# Side-chain replacements in a minibinder against a DUF3010 protein

The target was a DUF3010 domain-containing protein, or possibly a single domain of it.

Target sequence: MRVCGVELTGNEAIISILQLKNGLYDVPKVRATKLSLPDPINTDPLRKFQFEFSQLMKDYQVDTVVIKQRDLKGKYAGNPLSFKIEGALQLMSDLKVHVLSSHYIKEGLSFAQVKPDVRELGLKQFQNQAMLTAFAYLEQQAALSRSNQ

The site considered here had two parts. One ran from target Lys21 to Lys29 and included the strand residues Leu24 to Val27. The other comprised the loop from Gln113 to Pro116 and the helical residues Glu120, Leu121 and Phe135.

The starting minibinder had 93 residues: MSLEGIPATLDEMAEALQRVREELIREDPSLLIIFFDKGKDAAVLLISKSRGRRYTFLVKDGVIHDLTEKKDSMYDLIVKKIVEALEEIQAAQ

The two are predicted to dock like this:
């Protein structure tokens, strides 16, 4: 299972790709750290963004995209551009796309006193939330597999 | 005992980790085992969630470099089992 974690910020989708296979975590070498939507108004740029994101997932054999949920309202509400990107990603075909609640992510992370460090995984510091989102999802899926045994 | 300077290829280290995974997790059910393929090199990170400890190795130029800071009894078990697995893998070649 190869999973792409996504943090949406401004006009960017920050990504981190993790894999769990036979109980071994693997971090494939991925050149792309983020994709940007420079023109949020017009249709063709948004279609191009979605297509490019989909192709990136295909190139790295990603099965599942998991997006860190952003608040719709309040002091910490997500940027409107981020929600446009979220919608475009949710509509991608041939991929499983999940928006993960803060509760779901926190629960997955709670299985560890010490978590992976982005630098130890060869990732940039700004990828930390994308990495933790993917890690939390994989921990939740591993926990479900243990419960079904 | 330490993994510093022990010969291993990336493939040998990956196979050794696969062989020892179940036994290590049996001793520490909280253990995460991460193999990060960097192309020419590989980083290996084992994290004991319950102990709050990291065990870090680098496979580079056919040898293992041991980057682990704190070496506890779980570290000793990790090293022992990886050495045993590598010896079996290399003897079969």
């Amino acid at each position: 299972m190869r999973v792409c974690g996504v943090e949406l910020t401004g006009n960017e989708a920050i990504i981190s790709i993790l894999q769990l296979k036979n109980g071994l975590y693997d971090v494939p070498k991925v050149r792309a750290t983020k994709l940007s939507l420079p023109d949020p108004i017009n249709t063709d740029p948004l279609r191009k963004f979605q297509f490019e994101f989909s192709q990136l997932m295909k190139d790295y054999q990603v099965d599942t995209v998991v997006i860190k949920q952003r608040d719709l309202k309040g002091k910490y509400a997500g940027n409107p551009l981020s929600f446009k990107i979220e919608g475009a990603l949710q509509l991608m075909s041939d991929l499983k796309v999940h928006v993960l609640s803060s509760h779901y992510i926190k629960e997955g992370l709670s299985f560890a006193q010490v978590k992976p460090d982005v630098r130890e995984l060869g990732l940039k510091q700004f990828q930390n939330q994308a990495m933790l989102t993917a890690f939390a999802y994989l921990e939740q899926q591993a926990a479900l597999s243990r419960s079904n045994q | 005992m330490s993994l510093e300077g022990i010969p291993a290829t990336l493939d040998e280290m990956a196979e050794a980790l696969q062989r020892v995974r179940e036994e290590l997790i049996r001793e520490d059910p909280s253990l995460l085992i991460i193999f990060f393929d960097k192309g020419k090199d590989a980083a290996v990170l084992l994290i004991s969630k319950s102990r709050g400890r990291r065990y870090t190795f680098l496979v580079k130029d056919g040898v293992i470099h041991d980057l682990t800071e704190k070496k506890d009894s779980m570290y000793d078990l990790i090293v022992k089992k990886i050495v045993e697995a590598l010896e079996e893998i290399q003897a079969a070649q």

A script chose the replacements, and each variant was compared with its parent, the best design up to that point. All structures and outcomes were computed rather than measured, so real binding may differ.

## Glutamate in place of Ile34, tyrosine in place of Arg51

Glutamate in place of binder Ile34, together with tyrosine in place of Arg51, was predicted to destabilize the complex. Position 34 lay in the binder's first strand and position 51 in a loop. Neither parent nor variant could be placed reliably on the target, so there were no contacts to explain the result.

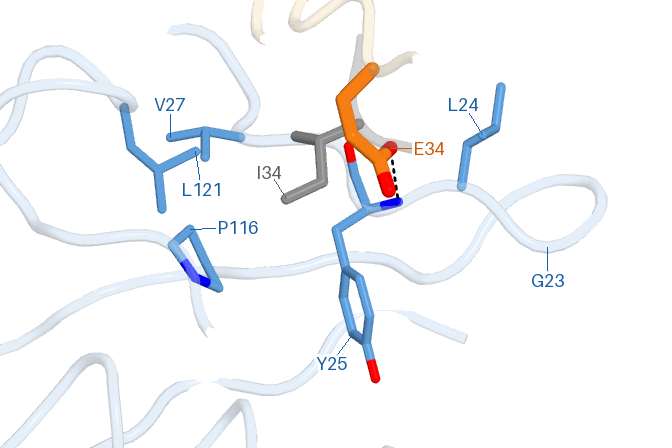
Glutamate (orange) in place of binder Ile34 (gray), with target residues in blue, including Tyr25, Val27 and Leu121. Here and below, any dashes link polar atoms that lie close in one sampled model; a bond that most other predictions lack is treated as absent in the text.

## Methionine in place of Arg51

With methionine in place of binder Arg51, the prediction was a less stable complex. The loop kept a long, flexible side chain and lost a positive charge, but the binding arrangement remained too uncertain to interpret.

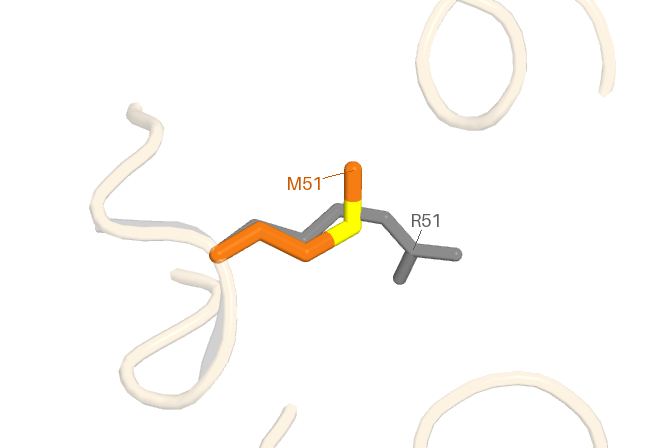
Methionine in place of binder Arg51, with the parent superimposed on the new pose and no target residue near enough to draw.

## Valine in place of Arg51

Valine in place of binder Arg51 was also predicted to destabilize the complex. A short, branched side chain thus failed to improve on arginine, as methionine had. Without a trustworthy pose the reason stayed open, and the starting design remained the parent.

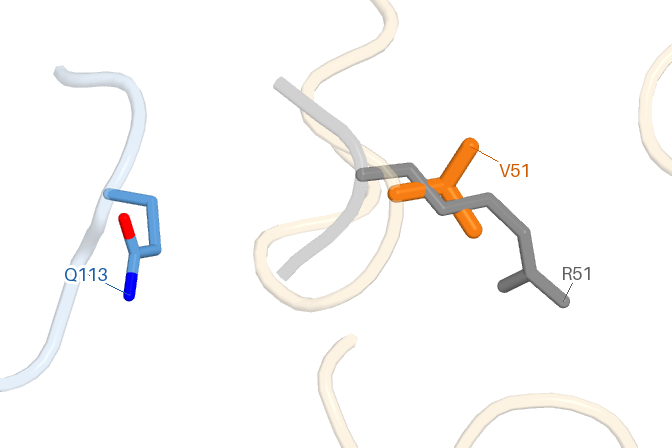
Valine in place of binder Arg51, shown with target Gln113.

## Lysine in place of Ala14, alanine in place of Arg21

Lysine in place of Ala14 and alanine in place of Arg21, both in the binder's first helix, were predicted to stabilize the complex greatly. The binder now had a well-defined position. Its Lys14 lay against target Asp26 and formed a salt bridge with it, while its Ala21 sat against target Gly23.

Glycine lets a partner come close to its backbone, so a methyl group plausibly fitted where arginine could not. Charge pairing may also have helped, but the two effects were not separated. Both replacements were carried forward.

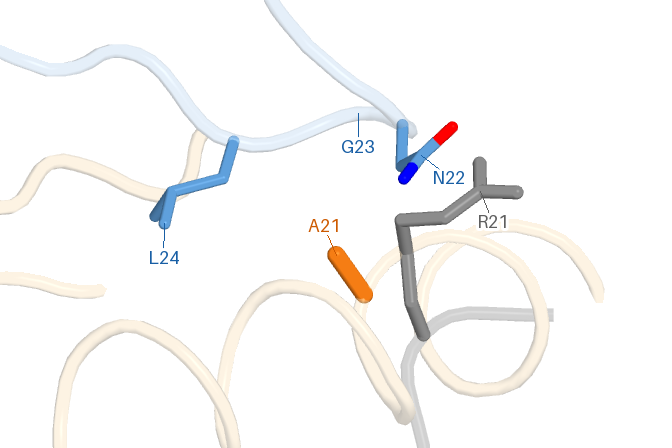
Alanine in place of binder Arg21, with target Asn22, Gly23 and Leu24.

## Glycine in place of Lys49

A large predicted stabilization came from glycine in place of Lys49, in a binder loop. The lysine had hydrogen-bonded to the backbone of target Gln113 and rested against Gln113 and Val114, whereas glycine only grazed those residues.

Losing contacts did not in itself explain the gain. Perhaps glycine relieved crowding, or allowed backbone angles that were costly for lysine. This variant became the parent.

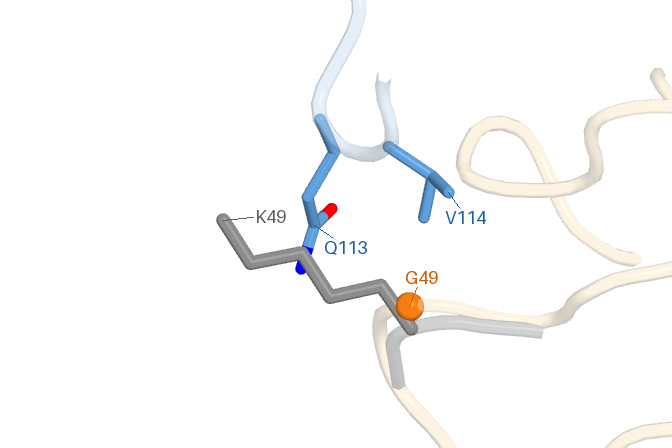
Glycine in place of binder Lys49, beside target Gln113 and Val114.

## Methionine in place of Ile47, glutamine in place of Ser50

Methionine in place of binder Ile47 and glutamine in place of Ser50 left predicted stability about the same. In the second strand, methionine kept isoleucine's contact with target Val114 and also reached Pro116. In the following loop, Gln50 made a backbone hydrogen bond with target Gln113, which serine had hardly reached. Binder Leu32 also met target Lys115. The added contacts brought no evident advantage, and neither replacement was kept.

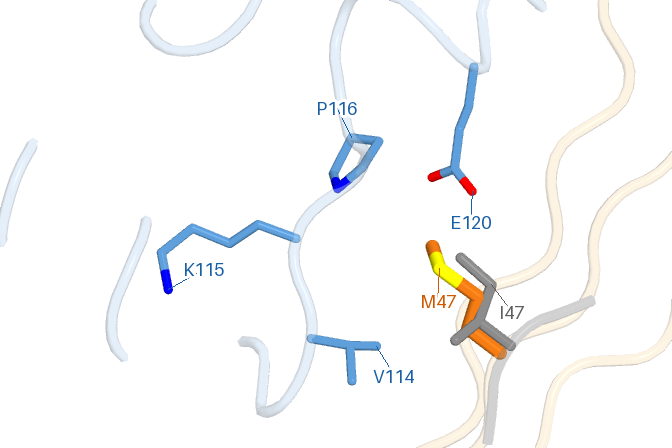
Methionine in place of binder Ile47, with target Val114, Lys115, Pro116 and Glu120.

## Tyrosine in place of Ser30

Tyrosine in place of binder Ser30 was predicted to destabilize the complex. Either side chain at this loop position lay against target Gln113. Elsewhere, binder Gln18 gained packing with target Lys21 and a hydrogen bond to its backbone, but binder Leu32 lost target Val114 and binder Phe35 lost target Leu24. The bulky ring may have shifted the binder at the expense of nonpolar packing. Serine stayed.

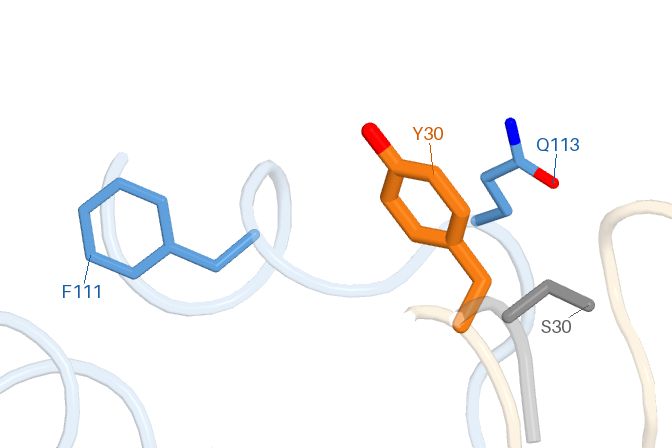
Tyrosine in place of binder Ser30, near target Phe111 and Gln113.

## Tryptophan in place of Phe35

Predicted stability was essentially unchanged with tryptophan in place of binder Phe35. Both rings leaned on target Leu24, and the main chain at this first-strand position kept its hydrogen bonds to the backbone of target Tyr25 and Val27. The larger ring found no new partner, and phenylalanine was retained.

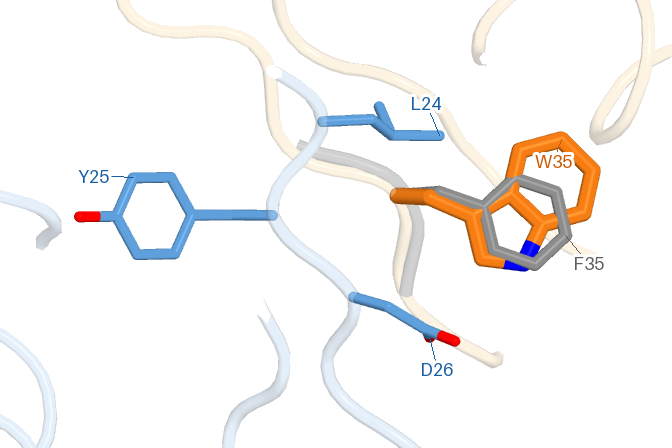
Tryptophan in place of binder Phe35, with target Leu24, Tyr25 and Asp26.

## Tyrosine in place of Leu32, glutamine in place of Asp37

Together, tyrosine in place of Leu32 and glutamine in place of Asp37, both in the binder's first strand, destabilized the modelled complex and were dropped. Leucine had nestled among target Tyr25, Val114, Pro116 and Phe135. Tyrosine kept the aromatic neighbours but exchanged Val114 and Pro116 for Ala112 and Glu139, hydrogen-bonding to the latter.

Gln37 touched target Lys29, giving up aspartate's contact with Pro28 and its main-chain hydrogen bond with Val27. Binder Ser30 also left target Gln113, and binder Lys14 approached the like charge of target Arg2. Poorer nonpolar fit or shortened strand pairing could each have contributed.

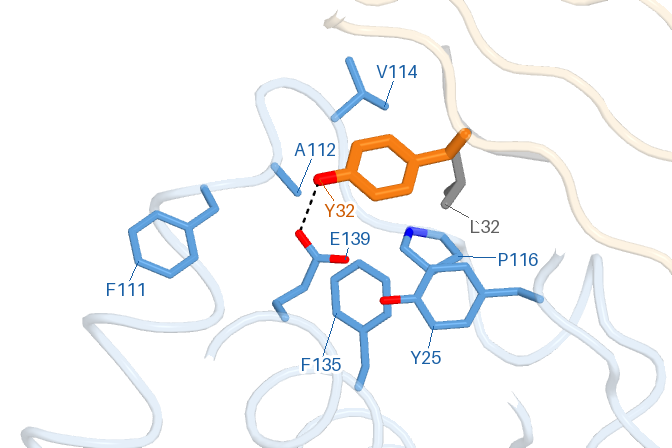
Tyrosine in place of binder Leu32, among target residues including Tyr25, Val114, Pro116, Phe135 and Glu139.

## Valine in place of Phe35

Valine in place of binder Phe35 made no appreciable difference to predicted stability. It preserved the backbone pairing and the contact with target Leu24, and also touched Asp26, against which binder Lys14 no longer packed. Binder Gln18 and Asp37 gained hydrogen bonds to the backbone of target Lys21 and Lys29, respectively. Since valine, phenylalanine and tryptophan fared alike, size seemed to matter little here. The parent stood.

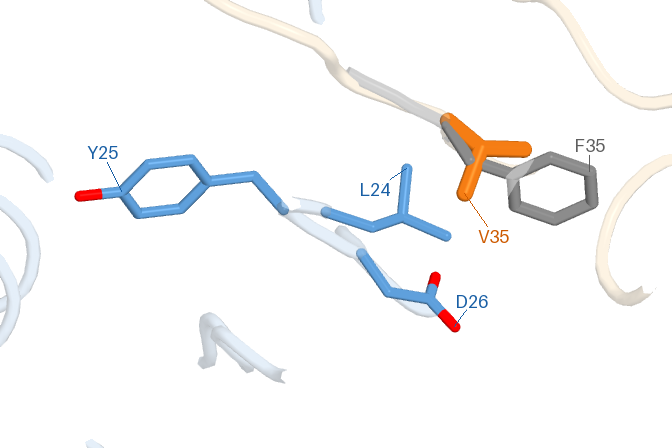
Valine in place of binder Phe35, alongside target Leu24, Tyr25 and Asp26.

## Leucine in place of Lys14, glutamate in place of Phe36

The variant with leucine in place of binder Lys14 and glutamate in place of Phe36 was predicted to be about as stable in complex as its parent. Leucine lost the salt bridge and only brushed target Leu24 and Asp26. In the first strand, glutamate kept phenylalanine's contact with target Leu121 but not with Val27. Binder Gln18 and Phe35 also drew away from target Leu24.

Why these losses cost so little was unclear, though the salt bridge appeared dispensable in this combination. Neither replacement was adopted.

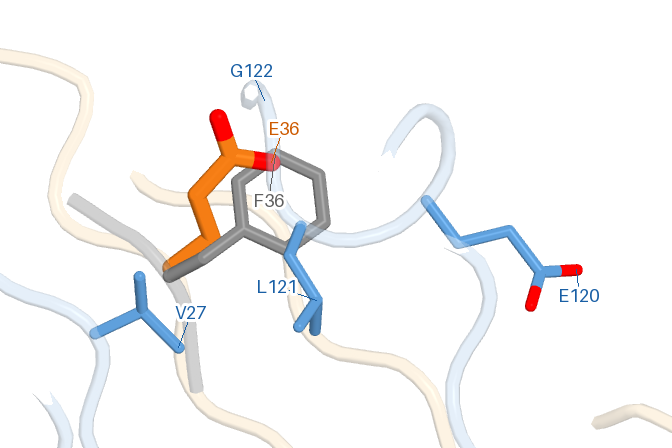
Glutamate in place of binder Phe36, with target Val27, Glu120, Leu121 and Gly122.

## Tyrosine in place of Ile34, isoleucine in place of Leu45

Tyrosine in place of binder Ile34, combined with isoleucine in place of Leu45, was predicted to destabilize the complex severely. Tyr34 retained the contacts with target Tyr25 and Leu121 and added Pro116, while binder Leu32 lost both Tyr25 and Pro116. Position 45, in the second strand, touched target Glu120 either way.

The ring may have crowded Leu32 out of its place, although a cost from Ile45 could not be excluded. The pair was discarded.

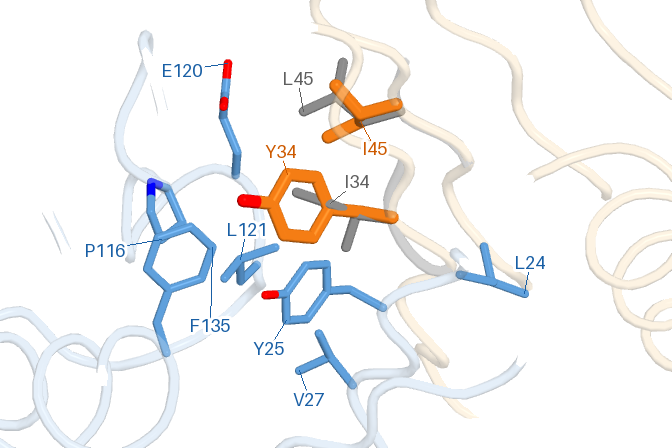
Tyrosine in place of binder Ile34 and isoleucine in place of Leu45, with target residues including Tyr25, Pro116, Glu120 and Leu121.

## Isoleucine in place of Phe36

Isoleucine in place of binder Phe36 was predicted to stabilize the complex. It contacted target Val27 and Leu121, as phenylalanine had. The only new feature was the approach of binder Lys14 to target Arg2, a pairing of like charges, so the contacts did not explain the gain. A beta-branched side chain may have favored the strand conformation or fitted these aliphatic neighbours more neatly. Ile36 was carried forward.

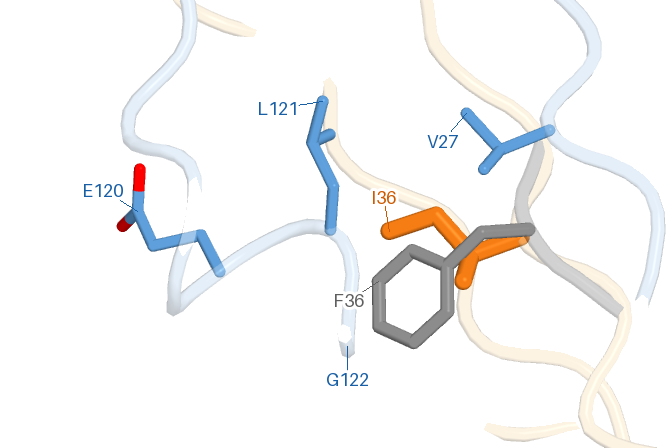
Isoleucine in place of binder Phe36, with target Val27, Glu120, Leu121 and Gly122.

## Glutamate in place of Ser48

Glutamate in place of Ser48, in the binder's second strand, was neutral for predicted stability. Serine had skimmed target Val114, whereas glutamate lay near the negative charge of target Glu120. Binder Leu46 took over from Leu45 against Glu120, and binder Leu32 and Asp37 reached target Lys115 and Lys29, respectively. Binder Lys14 moved away from target Arg2 and stopped packing against Asp26. These changes may have offset one another, and serine was kept.

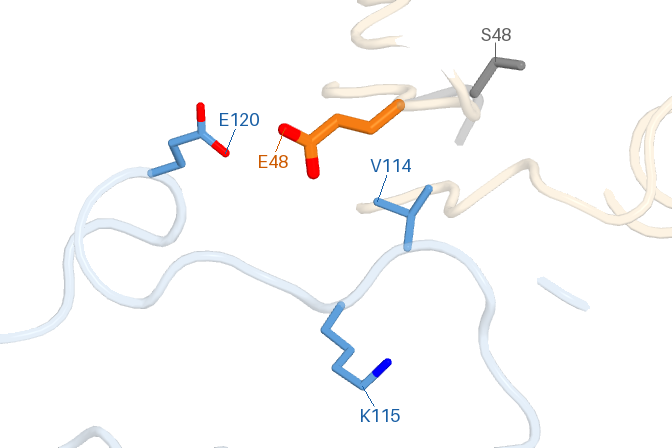
Glutamate in place of binder Ser48, with the parent superimposed on the new pose, near target Val114, Lys115 and Glu120.

## Lysine in place of Arg54

With lysine in place of binder Arg54, predicted stability held steady. Both residues reached from the third strand to form a salt bridge with target Glu120, suggesting that either positive group could serve. Arginine remained.

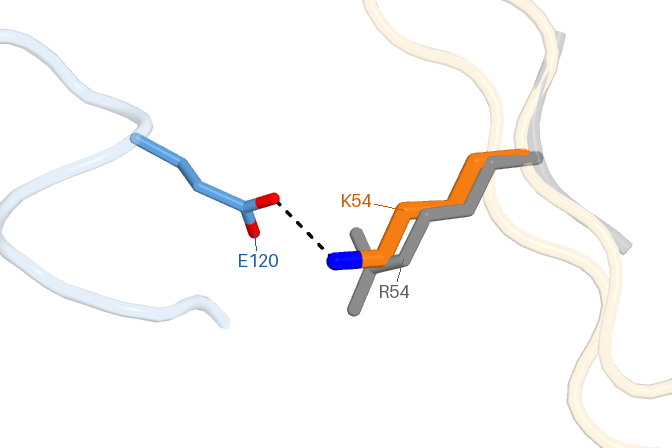
Lysine in place of binder Arg54, with target Glu120.

## Tyrosine in place of Gln18

Tyrosine in place of Gln18, in the binder's first helix, neither stabilized nor destabilized the modelled complex appreciably. The ring kept glutamine's contact with target Leu24 and extended to Lys21. Binder Lys14 lost its packing with target Asp26 but also its proximity to Arg2. The trade appeared even, and the replacement was not kept.

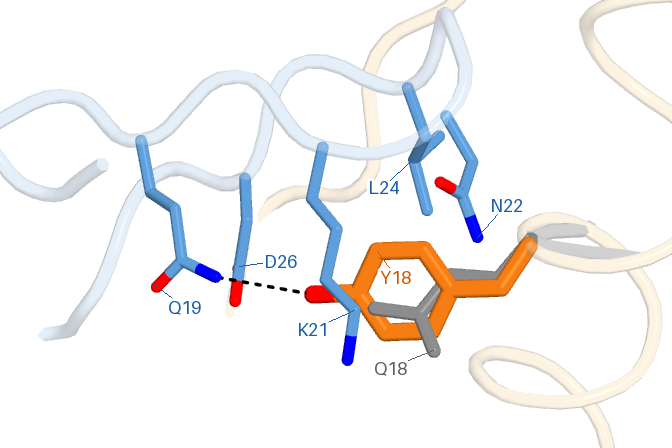
Tyrosine in place of binder Gln18, with target residues including Lys21, Leu24 and Asp26.

## Asparagine in place of Ile33

A large predicted destabilization followed from asparagine in place of binder Ile33. The main-chain hydrogen bond with target Tyr25 survived, but isoleucine's packing against target Leu24 was gone. Binder Ile36 also lost target Val27, and binder Lys14 no longer packed against target Asp26 or lay near Arg2.

Asparagine is polar and less inclined to form strands, so it probably covered Leu24 poorly and may have loosened the first strand. Isoleucine stayed.

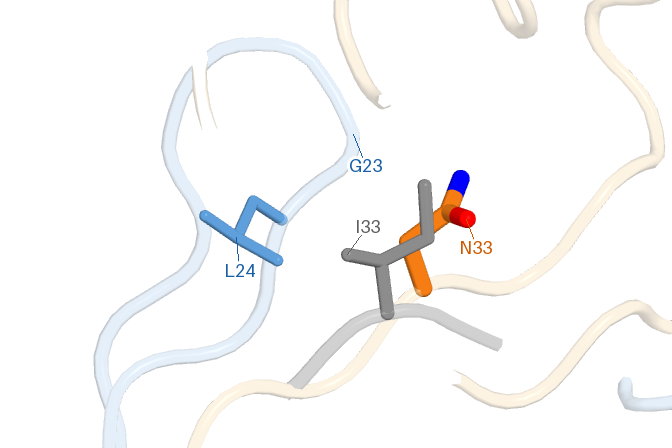
Asparagine in place of binder Ile33, beside target Gly23 and Leu24.

## Leucine in place of Lys38

Leucine in place of binder Lys38 had no clear effect on predicted stability. Both loop residues made only glancing contact with target Lys29, although binder Asp37 now rested against it. Position 38 appeared peripheral, and the parent was retained.

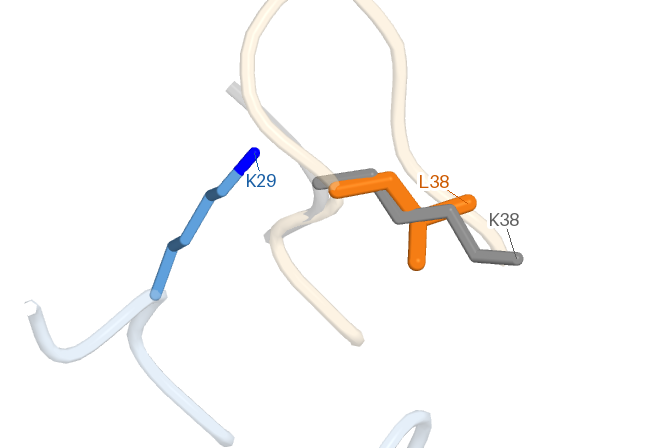
Leucine in place of binder Lys38, near target Lys29.

## The resulting design

The best design carried lysine in place of Ala14, alanine in place of Arg21, glycine in place of Lys49 and isoleucine in place of Phe36. Its complex was predicted to be far more stable than that of the starting design, with a confidently modelled interface.

Final sequence: MSLEGIPATLDEMKEALQRVAEELIREDPSLLIIFIDKGKDAAVLLISGSRGRRYTFLVKDGVIHDLTEKKDSMYDLIVKKIVEALEEIQAAQ

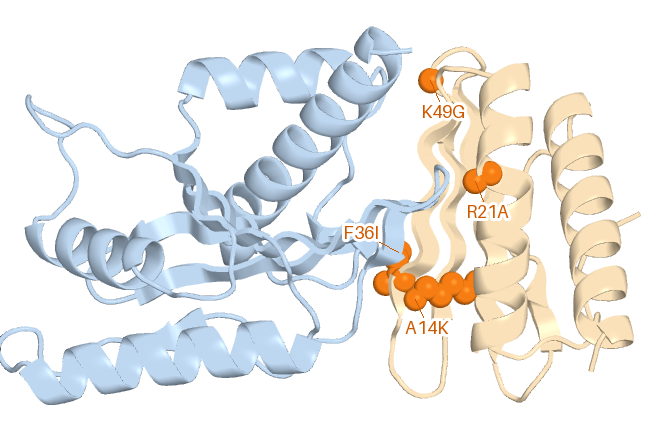
The whole final complex, with the target in pale blue, the binder in pale orange and the side chains that differ from the start as orange spheres.

## What this target wanted from a binder

The predictions favored a binder strand paired with the backbone of target Tyr25 and Val27, here through binder positions 33, 35 and 37. Aliphatic side chains suited this strand: Leu32 among target Tyr25, Val114, Pro116 and Phe135; Ile33 against target Leu24; Ile34 against target Tyr25 and Leu121; and Ile36 against target Val27 and Leu121. Binder position 35 accepted both small and large nonpolar residues.

Around the strand, the predictions favored glycine at binder position 49, beside target Gln113 and Val114, and the combination of Ala21 against target Gly23 with Lys14 opposite target Asp26. Either arginine or lysine at binder position 54 paired with target Glu120.

They argued against asparagine at binder position 33, tyrosine at 30 and, in the starting design, methionine or valine at 51. Tyrosine at 32 or 34 was also suspect, though each was tried only alongside another replacement. Extra contacts at the rim brought no predicted benefit, and designs fared best with the strand pairing and its nonpolar packing intact.